# A minibinder against a Pseudonocardiaceae ABM domain

A phenylalanine on one of the target's helices offers its ring to the binder, within a site that spans two helices and neighbouring strands. The target is an ABM domain-containing protein from Pseudonocardiaceae, and the binder has 91 residues. All structures and binding outcomes here are computed, and none comes from an assay.

Target sequence: MIFIALKAKIRPEKRDEWLKGIAQYTADVNAEPGNISFEYFESTEHPNEFAILEAFVDSAAGEAHVAMDHVKKFFEWMPYQVAERPKIIYQELDGWNDMAEVTPAE

Starting binder: GVIIFFVEVEAEPGESSLSVARKVAREAIAKVREQEKLRPSEPVSVELTQLGPDSFRATLRVRGERYVGDFQIQRDPGTRDVLVLILFIQQ

Computed backbone of the complex, before any changes:
């Protein structure tokens, strides 16, 4: 599994445009054959600070993802949305594991 | 414009980040040729600048345009495979 995490601070005046754009981008990425997940989150403590978690089935799927038109358009658009340079990490991982220690209480 | 791809290279035990980054730059040229469908006669170059111990700037020149992509070499102890995402942003 290729795992990607991105953190971005969005310009306050771009928030509405960003939310519309990231919702559409989420739909486009989730439609990719090799996408396991694409999810975005906003910090409850720091408004307009977002995290994006992405997972792709393998290296070939990750390569296919970054070559797609909607990905190129997203990264051409993102500089106009962010207040500062985003941060990113990526790694090949085995995937998510359940925390057996934490079971929802009845 | 944007040019984006993953590069995977093998690193030897004890190999410096600069040596690994040079492998990444060579692979980046091949990736650009493939992804941008360059003819064999079209020039492409990547110039590498070290920004820190494990941090680098790749300056790509292709089709008369200049792109910059900053990246880091990230290695787990004991692994030989180094995965790098390069995001070239047109200047």
């Amino acid at each position: 599994m290729i795992f990607i995490a991105l953190k971005a601070k969005i310009r306050p005046e771009k928030r509405d445009e960003w939310l519309k754009g990231i919702a559409q981008y989420t739909a486009d990425v989730n439609a990719e054959p090799g996408n396991i997940s694409f999810e975005y989150f906003e910090s409850t403590e720091h408004p307009n600070e977002f995290a994006i978690l992405e997972a792709f089935v393998d290296s070939a799927a990750g390569e296919a993802h970054v070559a797609m038109d909607h990905v190129k358009k997203f990264f051409e658009w993102m500089p106009y949305q962010v207040a500062e340079r985003p941060k990113i990490i990526y790694q090949e991982l085995d995937g998510w594991n359940d925390m057996a220690e934490v079971t929802p209480a009845e | 414009g944007v040019i984006i791809f993953f590069v995977e290279v093998e690193a030897e035990p004890g190999e410096s980040s600069l040596s690994v980054a040079r492998k990444v730059a060579r692979e980046a040229i091949a990736k650009v040729r493939e992804q941008e469908k360059l003819r064999p006669s079209e020039p492409v170059s990547v110039e590498l600048t070290q920004l820190g111990p494990d941090s680098f700037r790749a300056t790509l020149r292709v089709r008369g345009e200049r792109y910059v992509g900053d990246f880091q070499i990230q290695r787990d102890p004991g692994t030989r495979d180094v995965l790098v995402l390069i995001l070239f942003i047109q200047q």

On the binder's first strand, Val2, Ile4 and Phe6 lie across the target's helices. On its fifth strand, Leu85 and Leu87 meet target Tyr90 and Phe75, respectively. Each step makes replacements in the binder and is compared with the incumbent, the best design so far.

## The first strand and the target's helices

Step 1 changes Gly1 to Lys and Phe5 to Met, and predicted affinity holds about level. Position 1 only grazes target Glu76 either way. Met5 keeps a faint contact with target Val66 but loses one with Glu63. Both positions appear peripheral, and the starting design remains the incumbent.

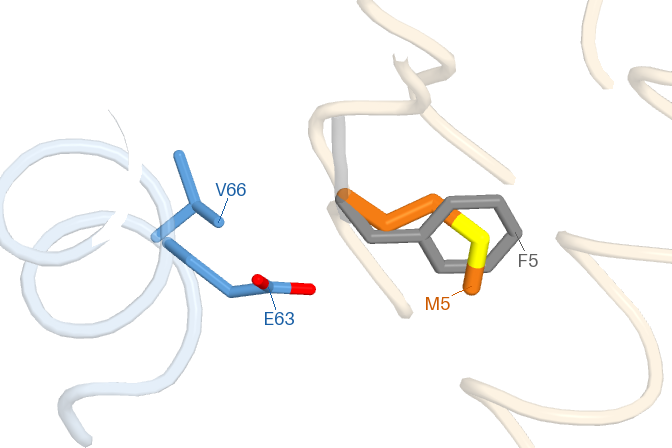
Phe5 to Met beside target Glu63 and Val66, with the old side chain gray, the new one orange and target residues blue. Dashes in these pictures mark polar contacts in a single prediction; the description keeps to bonds found in a majority of the models.

With Gly1 to Glu in step 2, predicted affinity is again essentially unchanged. The new acid hardly reaches target Glu76, which may be why the like charges carry no evident cost. It is not kept.

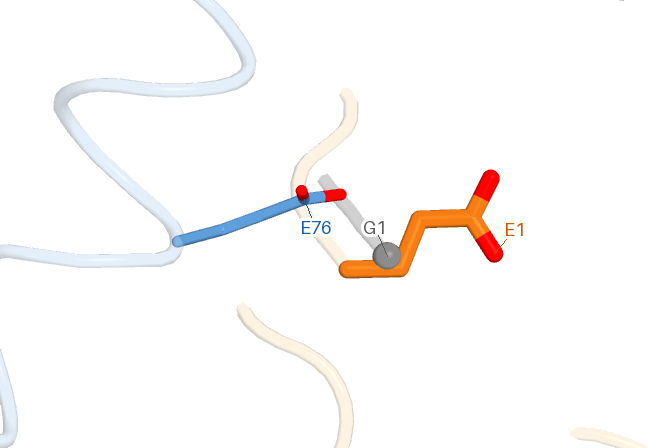
Gly1 to Glu near target Glu76.

Step 3 pairs Val2 to Phe with Phe6 to Leu, and predicted affinity falls. In the incumbent, Val2 rests against target Phe75 and Glu76, while Phe6 covers target Gly62, Val66 and Tyr90. The variant has no reliable bound arrangement, so its contacts are unknown.

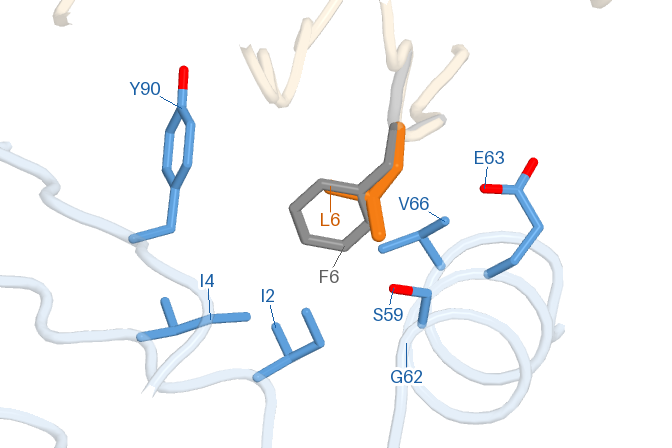
Phe6 to Leu, overlaid on the earlier pose, near target Gly62, Val66 and Tyr90.

Ile4 to Trp, alone in step 4, lowers predicted affinity. Ile4 fits against target Val66 and Phe75, where an indole may be too bulky. Crowding is only an inference, since the variant cannot be placed with confidence.

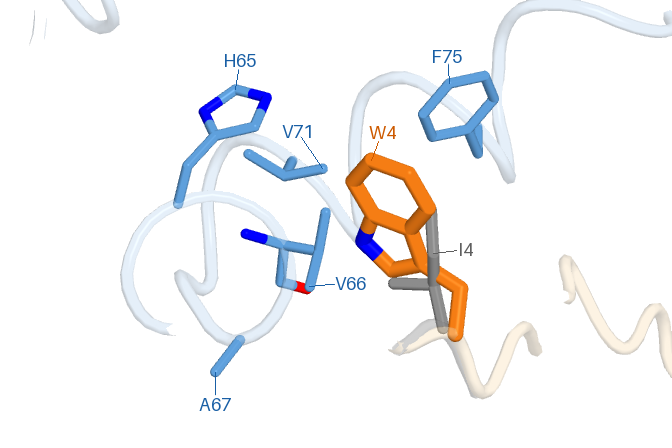
Ile4 to Trp, overlaid on the earlier pose, among target Val66, Val71 and Phe75.

Step 5 takes Val2 to Arg and Phe6 to Arg, and predicted affinity drops. No dependable pose emerges. Putting charges in place of two nonpolar packing residues plausibly costs both fit and hydration.

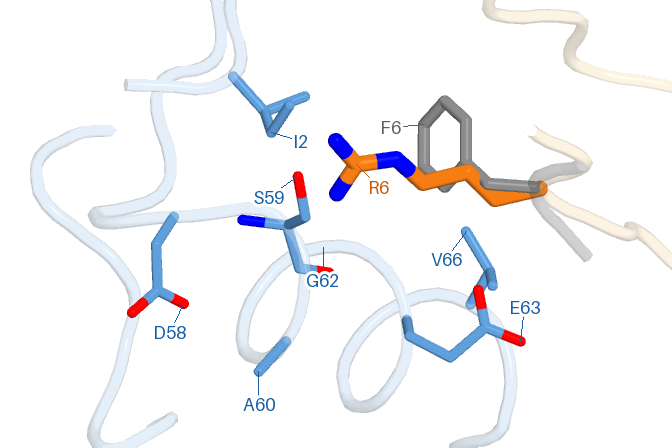
Phe6 to Arg, overlaid on the earlier pose, near target Gly62, Glu63 and Val66.

After Val2 to Trp and Ile4 to Leu in step 6, predicted affinity falls. Both original residues touch target Phe75, so the pair may disturb packing around that ring, although the new geometry is uncertain.

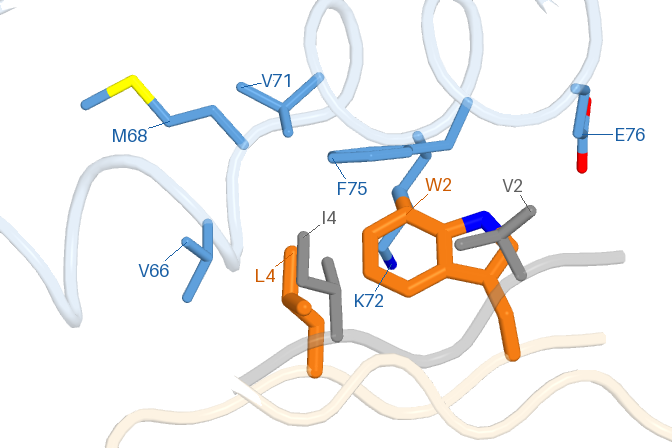
Val2 to Trp and Ile4 to Leu, with target Val66, Phe75 and Glu76.

Step 7 combines Val2 to Ile with Phe6 to Met, and predicted affinity declines. Both side chains stay nonpolar, yet the binder has no well-defined placement. Hydrophobicity at these two positions seems insufficient by itself.

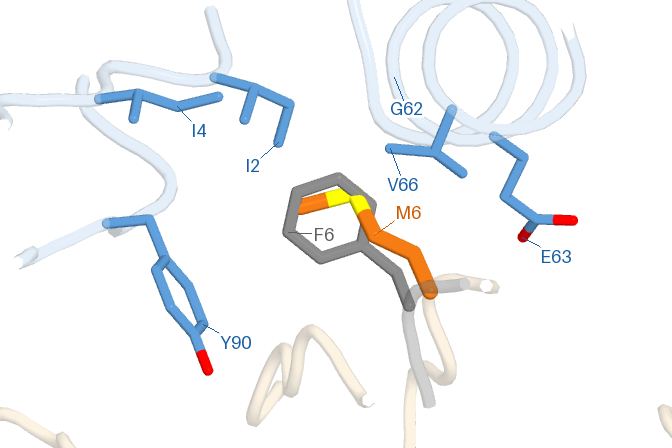
Phe6 to Met near target Gly62, Glu63, Val66 and Tyr90.

## Across the binder's sheet

In step 8, Glu8 to Phe and Leu85 to Met together lower predicted affinity. Glu8 sits near the like charge of target Glu92, while Leu85 lies against target Tyr90 and forms a backbone hydrogen bond with it. Any relief of repulsion is apparently outweighed, but the pose is too uncertain to show how.

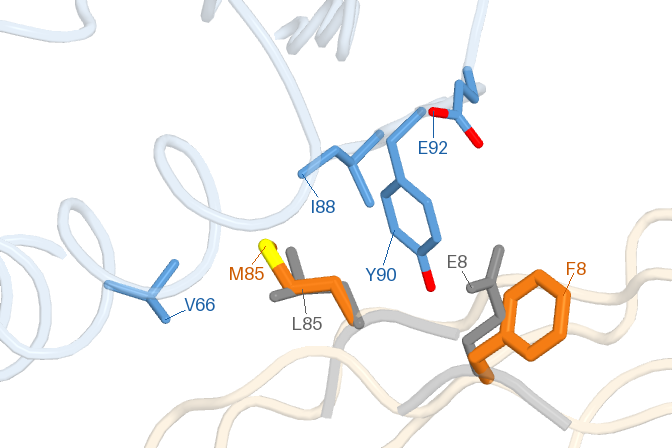
Leu85 to Met and Glu8 to Phe, with target Ile88, Tyr90 and Glu92.

Step 9 brings Val2 to Lys and Phe6 to Met, and predicted affinity falls. A charged chain replaces the valine beside target Phe75, and a flexible one replaces the ring over target Val66. Without a trustworthy pose, contacts cannot explain the loss.

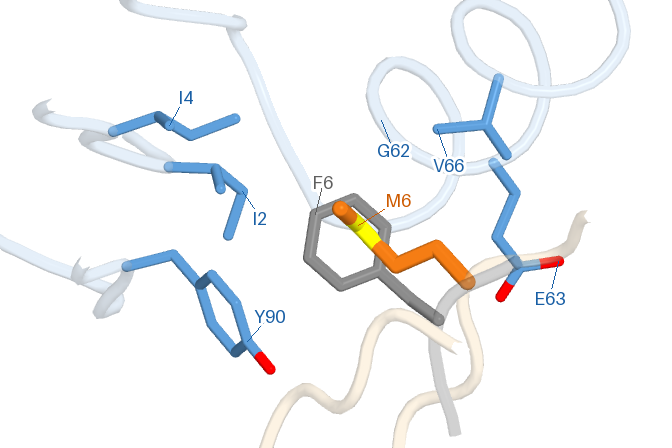
Phe6 to Met, shown with target Ile2, Gly62, Val66 and Tyr90.

Val2 to Phe with Glu36 to Leu, in step 10, also reduces predicted affinity. Glu36, on the binder's helix, has no stable target contact in the incumbent. Suspicion therefore leans toward the larger ring at position 2, but neither replacement is isolated and the complex is unresolved.

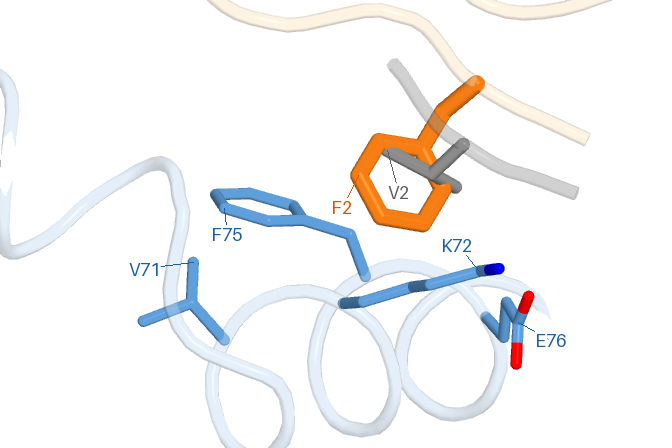
Val2 to Phe beside target Val71, Lys72, Phe75 and Glu76.

Step 11 joins Val2 to Phe with Glu8 to Asn, and predicted affinity goes down. Asparagine removes the negative charge near target Glu92, yet no convincing pose results. Every variant carrying Phe2 has lost ground, which suggests a poor fit for the ring.

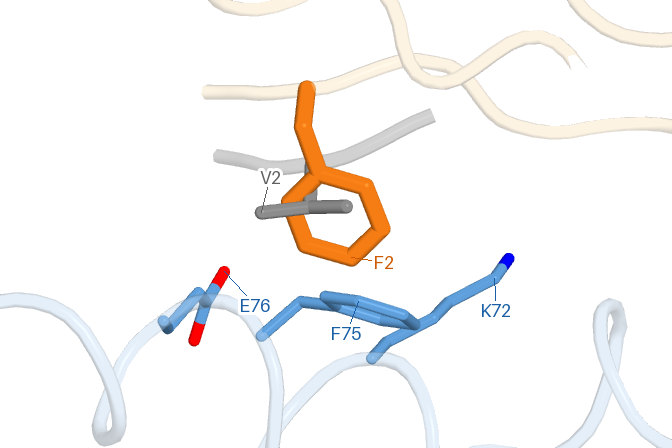
Val2 to Phe near target Lys72, Phe75 and Glu76.

With Phe6 to Tyr and Val84 to Leu in step 12, predicted affinity falls. Val84 only brushes target Tyr90, whereas Phe6 packs where a hydroxyl might be hard to accommodate. The variant's placement is too doubtful to check this, and the starting design is still the incumbent.

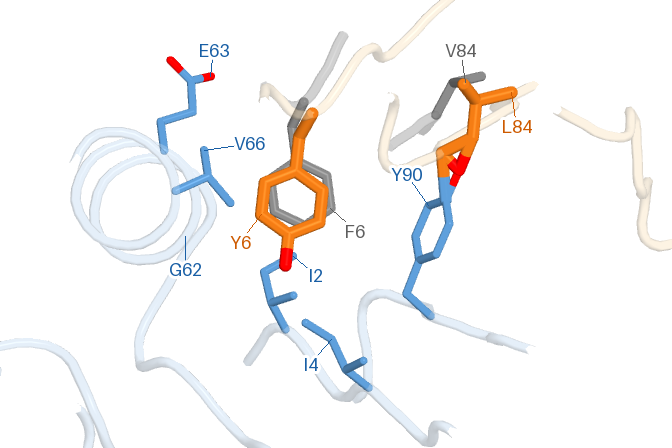
Phe6 to Tyr and Val84 to Leu, with target Gly62, Val66 and Tyr90.

## The fifth strand and its neighbouring loop

Step 13 changes Asp81 to Arg, and predicted affinity rises, making this the incumbent. Asp81 has no steady partner, while Arg81 just reaches target Glu92. Elsewhere, binder Phe6 gains contact with target Glu63, and binder Glu8 is no longer close to target Glu92. Reversing the charge probably suits this acidic region.

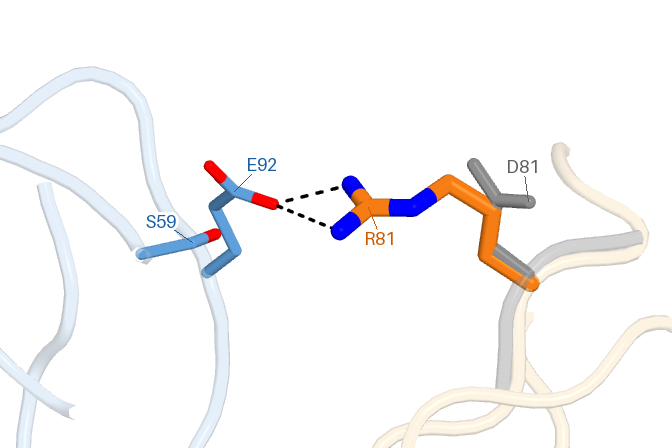
Asp81 to Arg near target Ser59 and Glu92.

On changing Arg81 to His in step 14, predicted affinity falls sharply. The light contact with target Glu92 disappears. So small a contact hardly explains the size of the loss, but histidine is shorter and mostly neutral, suggesting that reach and positive charge matter. Arg81 stays.

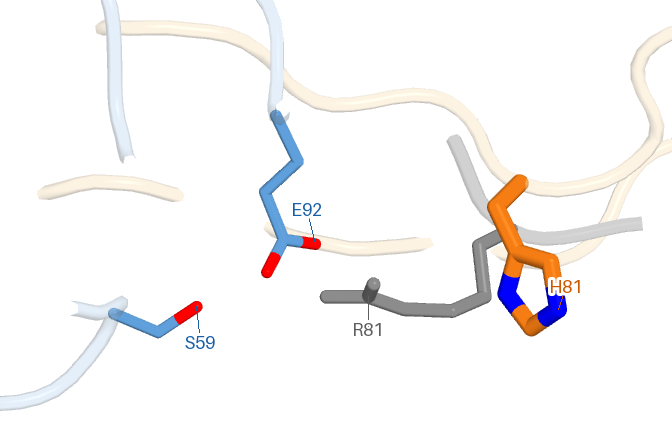
Arg81 to His near target Ser59 and Glu92.

Step 15 couples Phe6 to Met with Leu87 to Phe, and predicted affinity rises. Met6 retains packing against target Gly62, Glu63 and Val66, though a backbone hydrogen bond to Glu63 goes. Phe87 keeps leucine's contact with target Phe75 and extends to target Ile88.

Binder Gln35 now meets target Ala67, and binder Glu8 touches target Ser59 while again approaching Glu92. Target Arg85 loses both its salt bridge with binder Asp70 and its proximity to binder Arg57. Broader nonpolar coverage by Phe87 is a plausible source of the gain, though not an isolated one. Both replacements carry forward, so Met6 is workable despite steps 7 and 9.

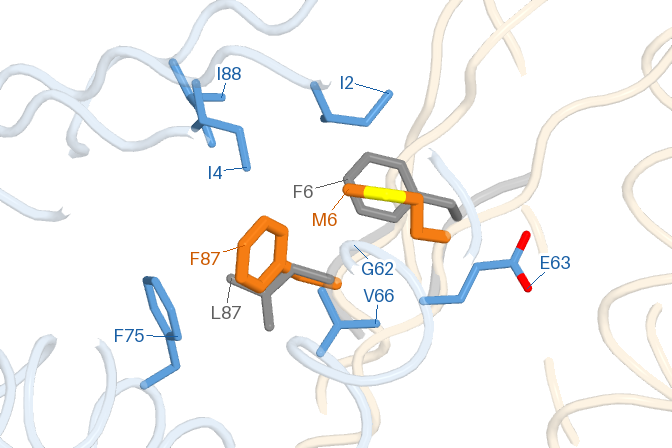
Phe6 to Met and Leu87 to Phe, with target Glu63, Val66, Phe75 and Ile88.

Phe5 to Val and Asp76 to Arg raise predicted affinity in step 16, and both are kept. Position 5 still only skims target Val66. Arg76 preserves the loop's hydrogen bond to target Gln91 and also lies against that residue, as its longer chain allows. Binder Lys31 gains packing with target Glu63, while binder Val2, Ile4 and Glu8 lose contact with target Lys72, Val71 and Ser59, respectively. The contacts point toward Arg76, but Val5 may contribute.

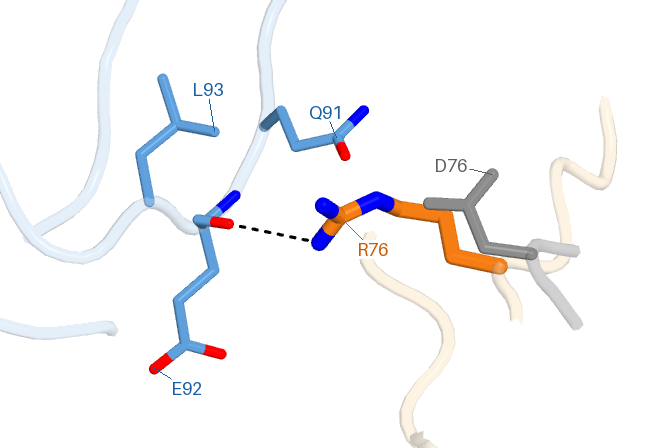
Asp76 to Arg beside target Gln91, Glu92 and Leu93.

## The helical patch and its charged rim

Step 17 makes the single replacement Val2 to Arg, and predicted affinity falls. Arg2 still contacts target Phe75 and Glu76, but trades the backbone hydrogen bond with Glu76 for a bond to the backbone of Phe75. Binder Phe87 also parts from target Ile88. The long, charged chain may shift how the sheet sits.

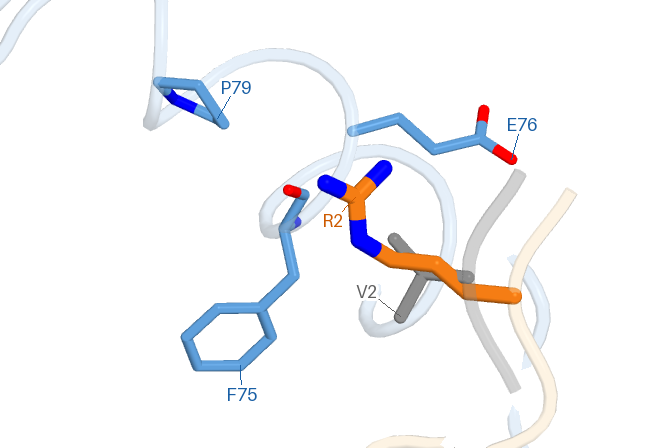
Val2 to Arg near target Phe75, Glu76 and Pro79.

With Ile4 to Tyr and Lys31 to Asn in step 18, predicted affinity drops steeply. Tyr4 adds target Val71 to its contacts with Val66 and Phe75. Asn31, on the binder's helix, still touches target Glu63 but cannot form lysine's salt bridge. Binder Val2 loses its backbone bond to target Glu76, and binder Met6 loses contact with target Glu63. The missing charge pair, the added bulk or both could be responsible.

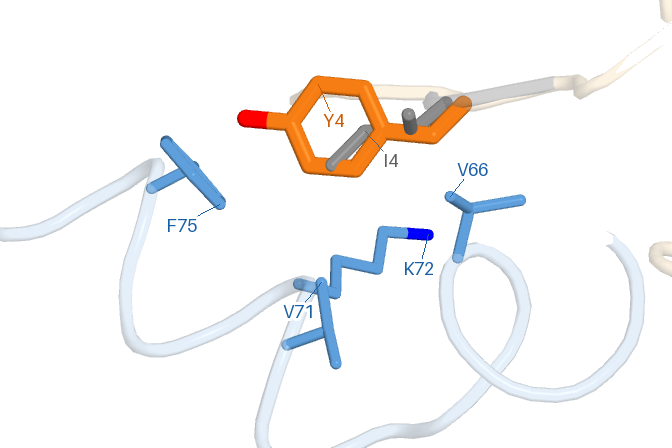
Ile4 to Tyr among target Val66, Val71, Lys72 and Phe75.

Step 19 combines Val2 to Ile with Glu8 to Val, and predicted affinity rises. Binder Ile2 keeps the packing and backbone bond with target Glu76, and leans on target Lys72 instead of Phe75. Val8 removes the like charge near target Glu92 and lightly touches Ser59 and Glu63, while binder Arg81 gains a hydrogen bond to target Ser59. Reduced repulsion and adjusted packing may both help, and both replacements are kept.

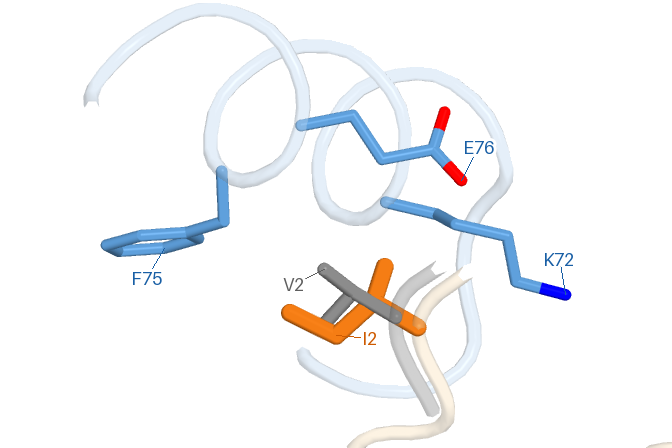
Val2 to Ile beside target Lys72, Phe75 and Glu76.

## The whole interface

The design from step 19 ranks best, with predicted affinity far above that of the start. It carries Ile2, Val5, Met6, Val8, Arg76, Arg81 and Phe87.

Final binder: GIIIVMVVVEAEPGESSLSVARKVAREAIAKVREQEKLRPSEPVSVELTQLGPDSFRATLRVRGERYVGDFQIQRRPGTRRVLVLIFFIQQ

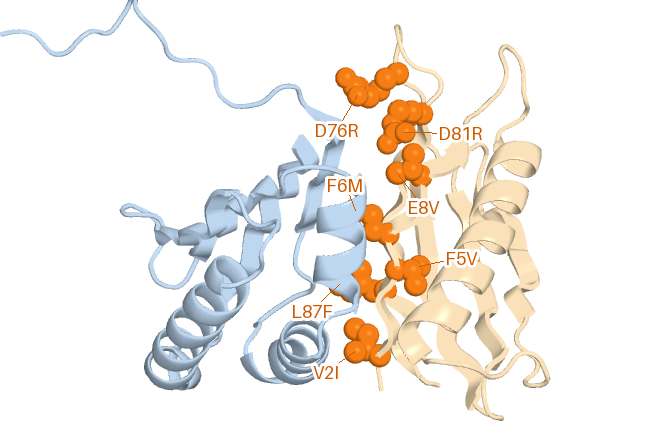
The final complex, with the target pale blue, the binder pale orange and side chains that differ from the start as orange spheres.

The predictions favor a nonpolar centre on the binder's sheet. On the first strand, Ile2 meets target Lys72 and Glu76, Ile4 meets target Val66 and Phe75, and Met6 covers target Ile2, Gly62, Glu63 and Val66. On the fifth, Leu83 and Leu85 lie against target Tyr90, with Leu85 adding a backbone hydrogen bond, and Phe87 spans target Phe75 and Ile88.

Around that centre, they favor long side chains with complementary charges. Binder Lys31 pairs with target Glu63, Arg76 bonds to target Gln91 and the backbone of Glu92, and Glu36 pairs with target Lys72. Binder Arg81, which ends up bonded to target Ser59 and salt-bridged to Glu92, has the clearest support from single replacements.

The predictions disfavor Trp at binder position 4, Arg at position 2, and Asp or His at position 81. Paired replacements argue more tentatively against aromatic rings at position 2, Tyr at position 4, an acid at position 8 and losing the charge at position 31.